Biochemist: The target is a Hedgehog/Intein (Hint) domain-containing protein from Rhodospirillales, possibly just one domain: MTIEMLASHTLPPGVDQMHIDAGGHLRIGRGGGLVEFGFRFMDIPFTANTRQIQAGPIVQISGEIAPLPYSAEGIVVRRSAIAIIDASQELAHTRLAISKHKTILCVGKAPLTEPWTPVDLIAAAASVILEVRPFLQILAEILPSWPKPRTAD

The starting design is a 94-residue minibinder: GKEEYLRIVREAYGDPDVMLFEIGGKEYIGFIVEPPELDFPILIFIAEDENPPDPNAPYFVWILIDGKTYNYYLPELTADTLREAVREAIRLYQ

Structure prediction before any mutation:
């Protein structure tokens, strides 16, 4: 038995059984169409959903990362965070932004090719995260409010 | 379980970052690693399939490399077999 003989075109368990119900919600089972799901990365909760735009279907992800520090809390940290957010504008599919509530947001979009499968949705969301990951890692090192486990990991 | 998968991934590639998906009330785990053959990170998703195509190979490994996916069923899941699957996926990607 070789590794080539064990290769599979099937999807991960549970993911390949996903489908969209009449309400537009992702369920277990095979399906397609408009979908919403959640994931966590670096303790940040993200929401991902399918969306139809002029260029075709996409997966859109969004997550609220952390408050932007006020100048009184640390002007150097605040300026560094803004510089990282500004640098993220060069990313192909992802950007960081500052909300009207002075929180740092991560927003990303990845194209889908019809017909798509549930694994294509997961792969698209993961690709956005992989793109923005270095920026999030730097922010986690400098921001005082980044959610981290209280216990030593 | 996911703790055992984490130990195997750590042995193979060092401490990964983790993506945790919640789908249908179940939690699924993806591992972000930086294999030495590439200069960018990849995602590895590991699960045990209850109904594998070959009952002697229940461990499912899904590998995402630069937007492309590669899937393998393994008879055993160890750091060595994980590295073999990832190396094969990288070979095909290149």
């Amino acid at each position: 038995m070789t590794i080539e003989m064990l290769a599979s075109h099937t999807l991960p368990p549970g993911v390949d059984q996903m489908h969209i119900d009449a309400g537009g919600h992702l369920r277990i089972g095979r399906g397609g169409g408009l979908v919403e799901f959640g994931f966590r990365f670096m303790d940040i909760p993200f929401t991902a959903n399918t969306r139809q735009i002029q260029a075709g279907p996409i997966v859109q992800i969004s997550g609220e990362i952390a408050p932007l520090p006020y100048s009184a809390e640390g002007i150097v940290v605040r300026r560094s965070a803004i510089a990282i957010i500004d640098a993220s504008q060069e990313l192909a599919h992802t950007r960081l932004a500052i909300s009207k509530h002075k929180t740092i947001l991560c927003v990303g979009k990845a194209p889908l090719t019809e017909p798509w499968t549930p694994v294509d949705l997961i792969a698209a969301a993961a690709s956005v995260i992989l793109e923005v990951r270095p920026f999030l890692q730097i922010l986690a090192e400098i921001l005082p409010s980044w959610p981290k486990p209280r216990t030593a990991d | 379980g996911k703790e055992e998968y984490l130990r195997i991934v750590r042995e193979a590639y060092g401490d990964p970052d983790v993506m945790l998906f919640e789908i249908g009330g179940k939690e699924y785990i993806g591992f972000i690693v930086e294999p030495p053959e590439l200069d960018f990170p990849i995602l590895i998703f590991i699960a045990e399939d209850e109904n594998p195509p070959d009952p002697n190979a229940p461990y499912f490994v899904w590998i995402l490399i630069d937007g492309k996916t590669y899937n393998y069923y393994l008879p055993e899941l160890t750091a060595d077999t994980l590295r073999e699957a990832v190396r094969e996926a990288i070979r095909l990607y290149q």

Where do they meet?

Structural biologist: The binder's first strand pairs with the target backbone at Gly38 and Arg40. Its sheet covers a hydrophobic target surface including Phe39, Phe41, Ile122 and Leu130, bordered by Arg133. Every structure and effect here is computed rather than measured, resting on a model's assessment of the predicted interface.

Biochemist: In the binder, first-strand Asp17 touches target Phe41, salt-bridges to Arg133 and hydrogen-bonds to Gln137. Fifth-strand Asn71 hydrogen-bonds to target Ser8 and Thr10. Do Asp17Glu and Asn71Gln improve binding?

Structural biologist: No, predicted binding stays about the same. Glu17 keeps the same partners, probably because it retains the carboxylate, while Gln71 has no stable contact. The parent sequence, our best so far, changes only when a step improves on it, so neither substitution is kept.

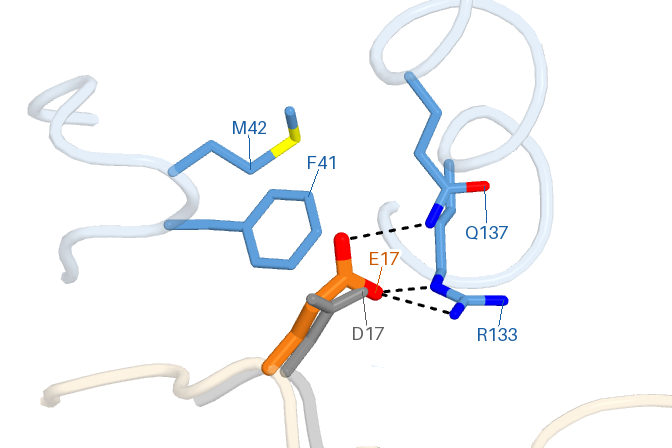
Asp17Glu near target Phe41, Arg133 and Gln137, with the old side chain gray, the new orange and target residues blue. Dashes in these pictures mark polar contacts in a single prediction; the text goes by what most predictions agree on, which may be fewer bonds.

Biochemist: Binder Phe21, on the first strand, lies against target Phe39 and Ile122, and loop residue Gly67 grazes target Ser127. How do Phe21Arg and Gly67Pro change affinity?

Structural biologist: They lower predicted affinity sharply, and the binder cannot be placed reliably. Burying a charge among hydrophobic residues could be responsible, as could proline straining the loop.

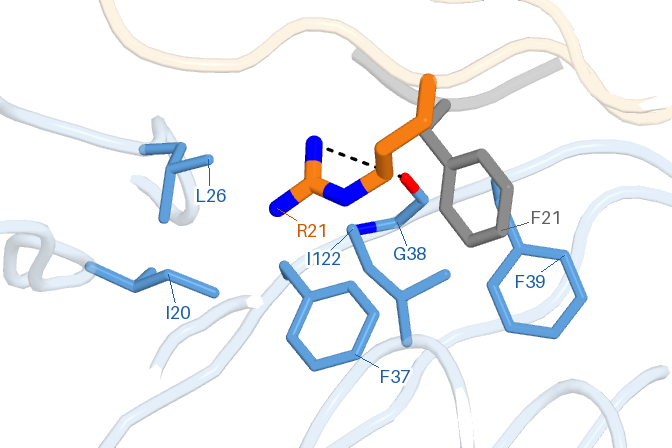
Phe21Arg beside target Phe37, Phe39 and Ile122.

Biochemist: Further along that strand, binder Glu22 pairs with the backbone of target Gly38, and Ile23 touches target Met18 and Ile122. Is complex formation favored or disfavored by Glu22Thr with Ile23Asp?

Structural biologist: Neither, by prediction. The binder shifts, Thr22 only brushes target Gly38, and Asp23 has no consistent partner. The contacts don't explain why this is tolerated.

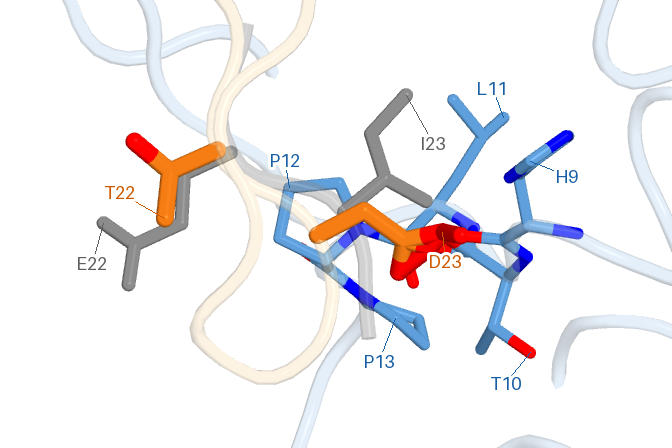
Ile23Asp and Glu22Thr, with the old binder overlaid on the new pose, near target His9 through Pro13.

Biochemist: Binder Tyr72, on the fifth strand, touches target Ala7, while loop residue Pro75 has no regular contact. True or false: with Tyr72Phe and Pro75Glu, the design binds less well than the parent sequence.

Structural biologist: False; it is predicted to bind about as well. Phe72 touches target Met5 and Ala7, and Glu75 skims target Thr2. The tyrosine hydroxyl seems dispensable.

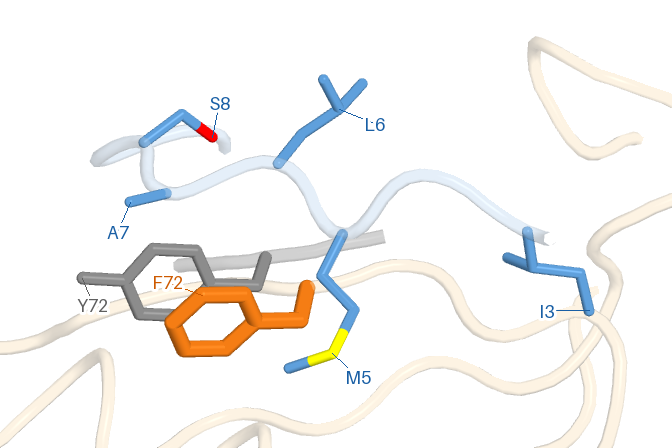
Tyr72Phe near target Met5 and Ala7.

Biochemist: Binder Leu20, on the first strand, makes a backbone hydrogen bond with target Arg40, and third-strand Phe45 rests on target Pro12. What would you expect from Leu20Ile with Phe45His?

Structural biologist: Expect stronger binding, so both enter the parent sequence. Ile20 keeps the backbone bond, and His45 grazes target Val119. The binder repositions, bringing its Ile23 against target Pro118 and Leu121, and its Tyr28 against Pro118 too. That packing may explain the gain, though neither substitution can be credited alone.

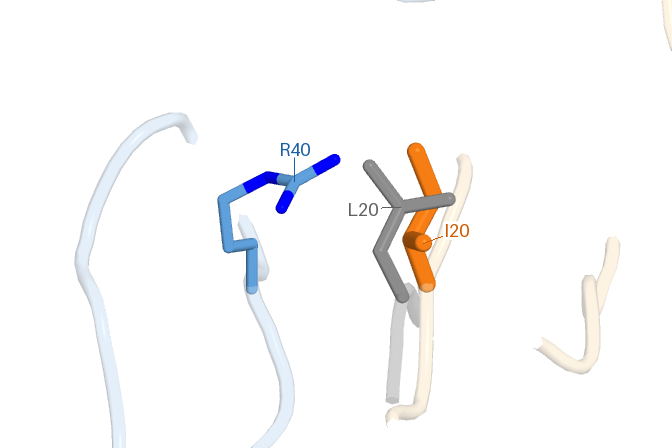
Leu20Ile beside target Arg40.

Biochemist: Binder Asp17 still meets target Phe41 and Arg133, and Phe21 meets target Phe39 and Ile122. Do Asp17Ala and Phe21Ile improve binding?

Structural biologist: No, predicted binding is far worse. Ile21 keeps those contacts and adds target Phe37, but Ala17 scarcely reaches its partners. The lost salt bridge is a likely cause, although losing the aromatic ring may also matter.

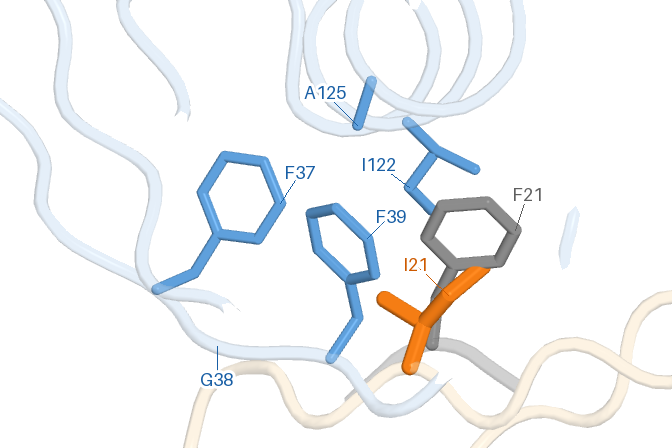
Phe21Ile among target Phe37, Phe39 and Ile122.

Biochemist: Binder Ile20 pairs with the backbone of target Arg40, while Glu88, on the second helix, has no lasting contact. How do Ile20Glu and Glu88Ile change affinity?

Structural biologist: They raise predicted affinity, and both are carried forward. Glu20 preserves the backbone bond, and Ile88 now meets target Ile3 in an adjusted pose. That hydrophobic contact plausibly helps. Glutamate might also suit the nearby arginine, but no salt bridge appears.

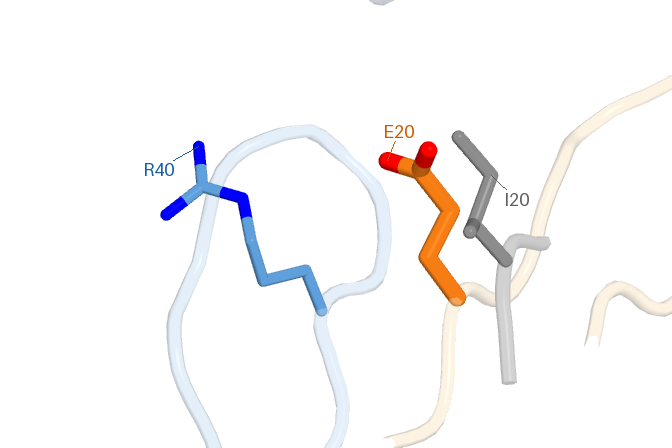
Ile20Glu beside target Arg40.

Biochemist: Binder Ile23 now nestles among target Phe37, Pro118, Leu121 and Ile122, while fourth-strand Tyr59 has no stable target partner. Do Ile23Tyr and Tyr59Leu favor or disfavor the complex?

Structural biologist: They strongly disfavor it in the prediction. Tyr23 reaches target Val35 but loses Ile122, and binder Tyr28 leaves target Pro118. Leu59 remains unengaged. The ring at 23 may be too bulky, though an effect of Leu59 on the fold is possible.

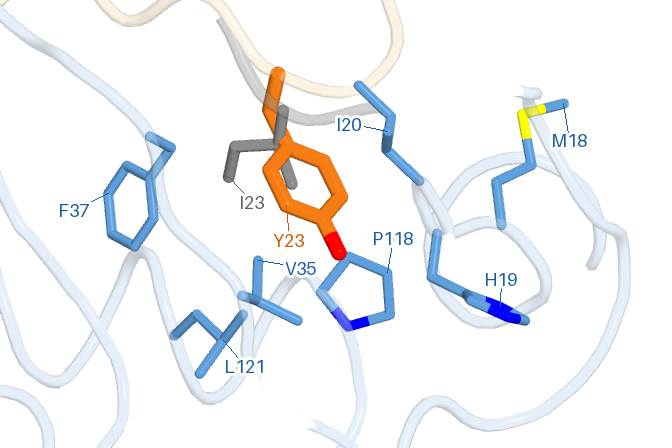
Ile23Tyr near target Val35, Phe37, Pro118 and Leu121.

Biochemist: Binder Ile23 occupies that same pocket, and Ile88 touches target Ile3. True or false: Ile23Phe with Ile88Met weakens binding.

Structural biologist: True, modelled binding is weaker. Phe23 trades target Leu121 and Ile122 for Leu26, binder Tyr28 loses its packing, and Met88 fails to hold target Ile3. Either substitution could contribute, but a ring at 23 again seems to unseat the binder.

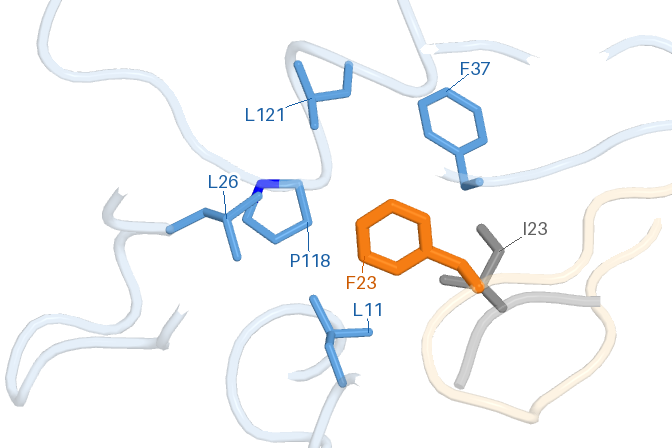
Ile23Phe, with the old binder overlaid on the new pose, near target Leu26, Phe37 and Pro118.

Biochemist: Binder Met19, on the first strand, contacts target Phe39, Phe41, Ala126 and Ile129. Beside it, Phe21 contacts target Phe39 and Ile122. What should I expect from Met19Ile with Phe21Trp?

Structural biologist: Expect weaker binding. Trp21 adds target Phe37, Ala125 and Ala126, but Ile19 loses the target helix, and binder Ile23 and Tyr28 lose contacts. Isoleucine probably lacks methionine's reach, and tryptophan may gain its contacts at its neighbors' expense.

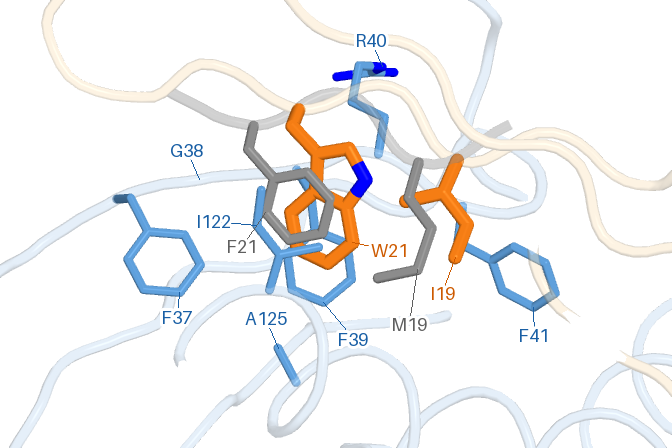
Phe21Trp and Met19Ile near target Phe37, Phe39, Phe41 and Ile122.

Biochemist: Binder Ile23 sits between target Phe37 and the helix, and fifth-strand Tyr73 touches target His9. Do Ile23Tyr and Tyr73Glu improve binding?

Structural biologist: No, computed binding is far worse. Tyr23 loses target Phe37 and Ile122, binder Tyr28 again leaves target Pro118, and Glu73 has no firm contact. Two large losses now share Ile23Tyr, which implicates it without isolating it.

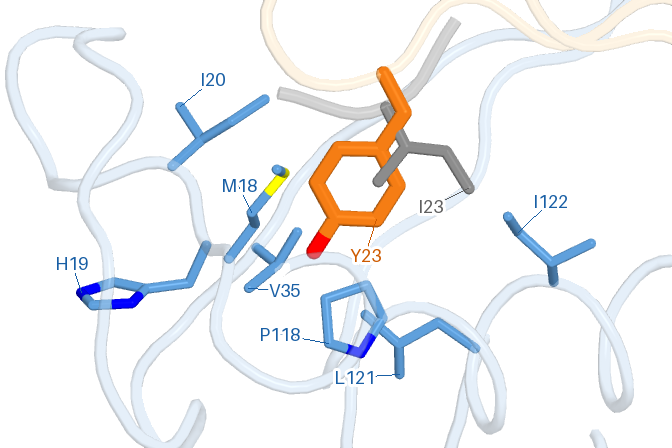
Ile23Tyr near target Val35, Pro118, Leu121 and Ile122.

Biochemist: Binder Asp17 engages target Phe41, Arg133 and Gln137, while loop residue Asp54 has no persistent partner. How do Asp17Tyr and Asp54Ser change affinity?

Structural biologist: Predicted affinity falls steeply. Tyr17 keeps those neighbors and adds target Met42, while Ser54 just brushes target Leu6. The added packing apparently cannot replace the salt bridge to target Arg133.

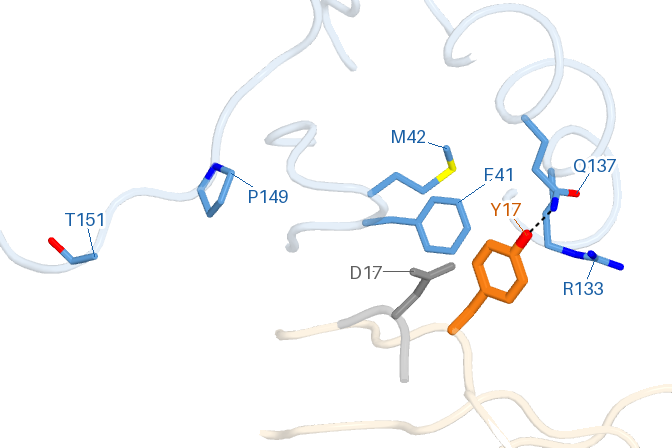
Asp17Tyr beside target Phe41, Met42, Arg133 and Gln137.

Biochemist: Binder Gly24, in a loop, makes no consistent contact, and Tyr73 rests on target His9. Is the complex favored or disfavored by Gly24Glu with Tyr73Phe?

Structural biologist: Neither; predicted binding hardly changes. Glu24 salt-bridges to target Arg30 and touches Val35, while Phe73 lets go of target His9. These changes may cancel, or both may matter little.

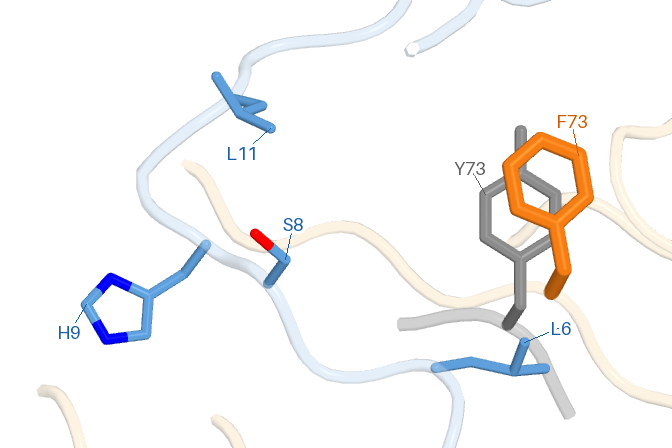
Tyr73Phe near target Leu6, Ser8 and His9.

Biochemist: Binder Asp17 has its salt bridge to target Arg133, and Glu22 its backbone bond to target Gly38. True or false: Asp17Trp with Glu22Leu weakens binding.

Structural biologist: True, and the predicted loss is large. Leu22 keeps the backbone bond. Trp17 lies against target Phe41, Arg133 and Gln137 without the salt bridge or hydrogen bond, again suggesting that the negative charge matters.

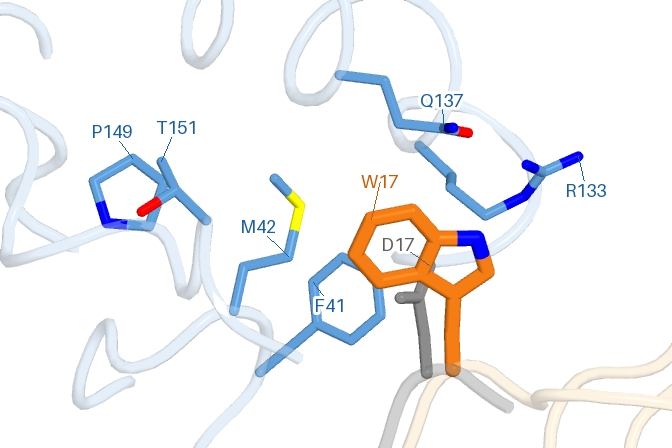
Asp17Trp beside target Phe41, Arg133 and Gln137.

Biochemist: On the binder's fourth strand, Phe60 touches target Leu11, and Trp62 covers target Val119, Ile122 and Ala123. What would you expect from Phe60Tyr with Trp62Met?

Structural biologist: Expect stronger binding, and both are kept. Tyr60 now meets target Val119, Met62 retains target Val119 and Ala123, and binder Leu64 gains target Ala126. A slimmer, flexible methionine may let the sheet settle against the helix, but the gain belongs to the pair.

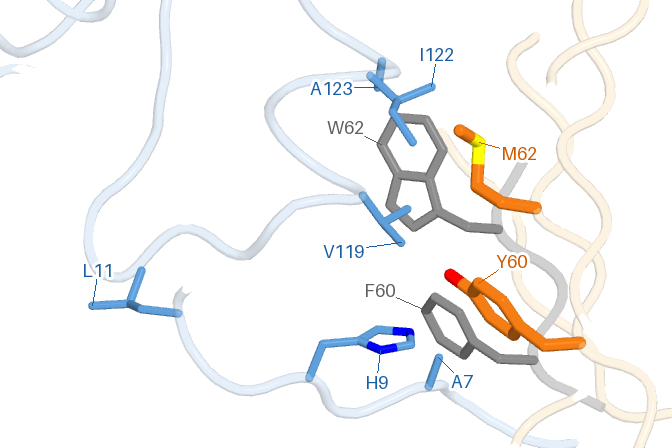
Trp62Met and Phe60Tyr near target Leu11, Val119, Ile122 and Ala123.

Biochemist: Which design ranks highest overall?

Structural biologist: The one carrying Leu20Glu, Phe45His, Phe60Tyr, Trp62Met and Glu88Ile. It is predicted to bind far better than the start, with a confidently modelled interface. Its sequence is: GKEEYLRIVREAYGDPDVMEFEIGGKEYIGFIVEPPELDFPILIHIAEDENPPDPNAPYYVMILIDGKTYNYYLPELTADTLREAVRIAIRLYQ

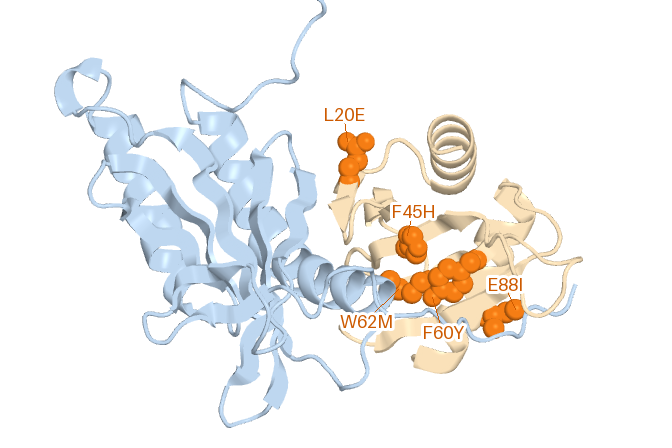
The whole final complex, with the target pale blue, the binder pale orange and side chains that differ from the start as orange spheres.

Biochemist: What does this target want from a binder?

Structural biologist: The predictions favor a strand whose positions 20 and 22 pair with the backbone of target Arg40 and Gly38. They favor an acid at binder position 17, joining Glu34 against target Arg133; every variant lacking it fares far worse, though each carries a second substitution.

For the hydrophobic surface between the target's strand and helix, they favor long, flexible Met19, aromatic Phe21 and compact Ile23 on the binder, supported by Tyr28 and Ile32. Binder Tyr60 and Met62 together suit the helix around target Val119, and Ile88 suits target Ile3.

They argue against arginine or tryptophan at binder position 21, a shorter side chain at 19 and rings at 23, all judged from paired substitutions. Aspartate at 23 is tolerated in an earlier pose, so the clearer warning there is against bulk that pulls binder Tyr28 away from target Pro118.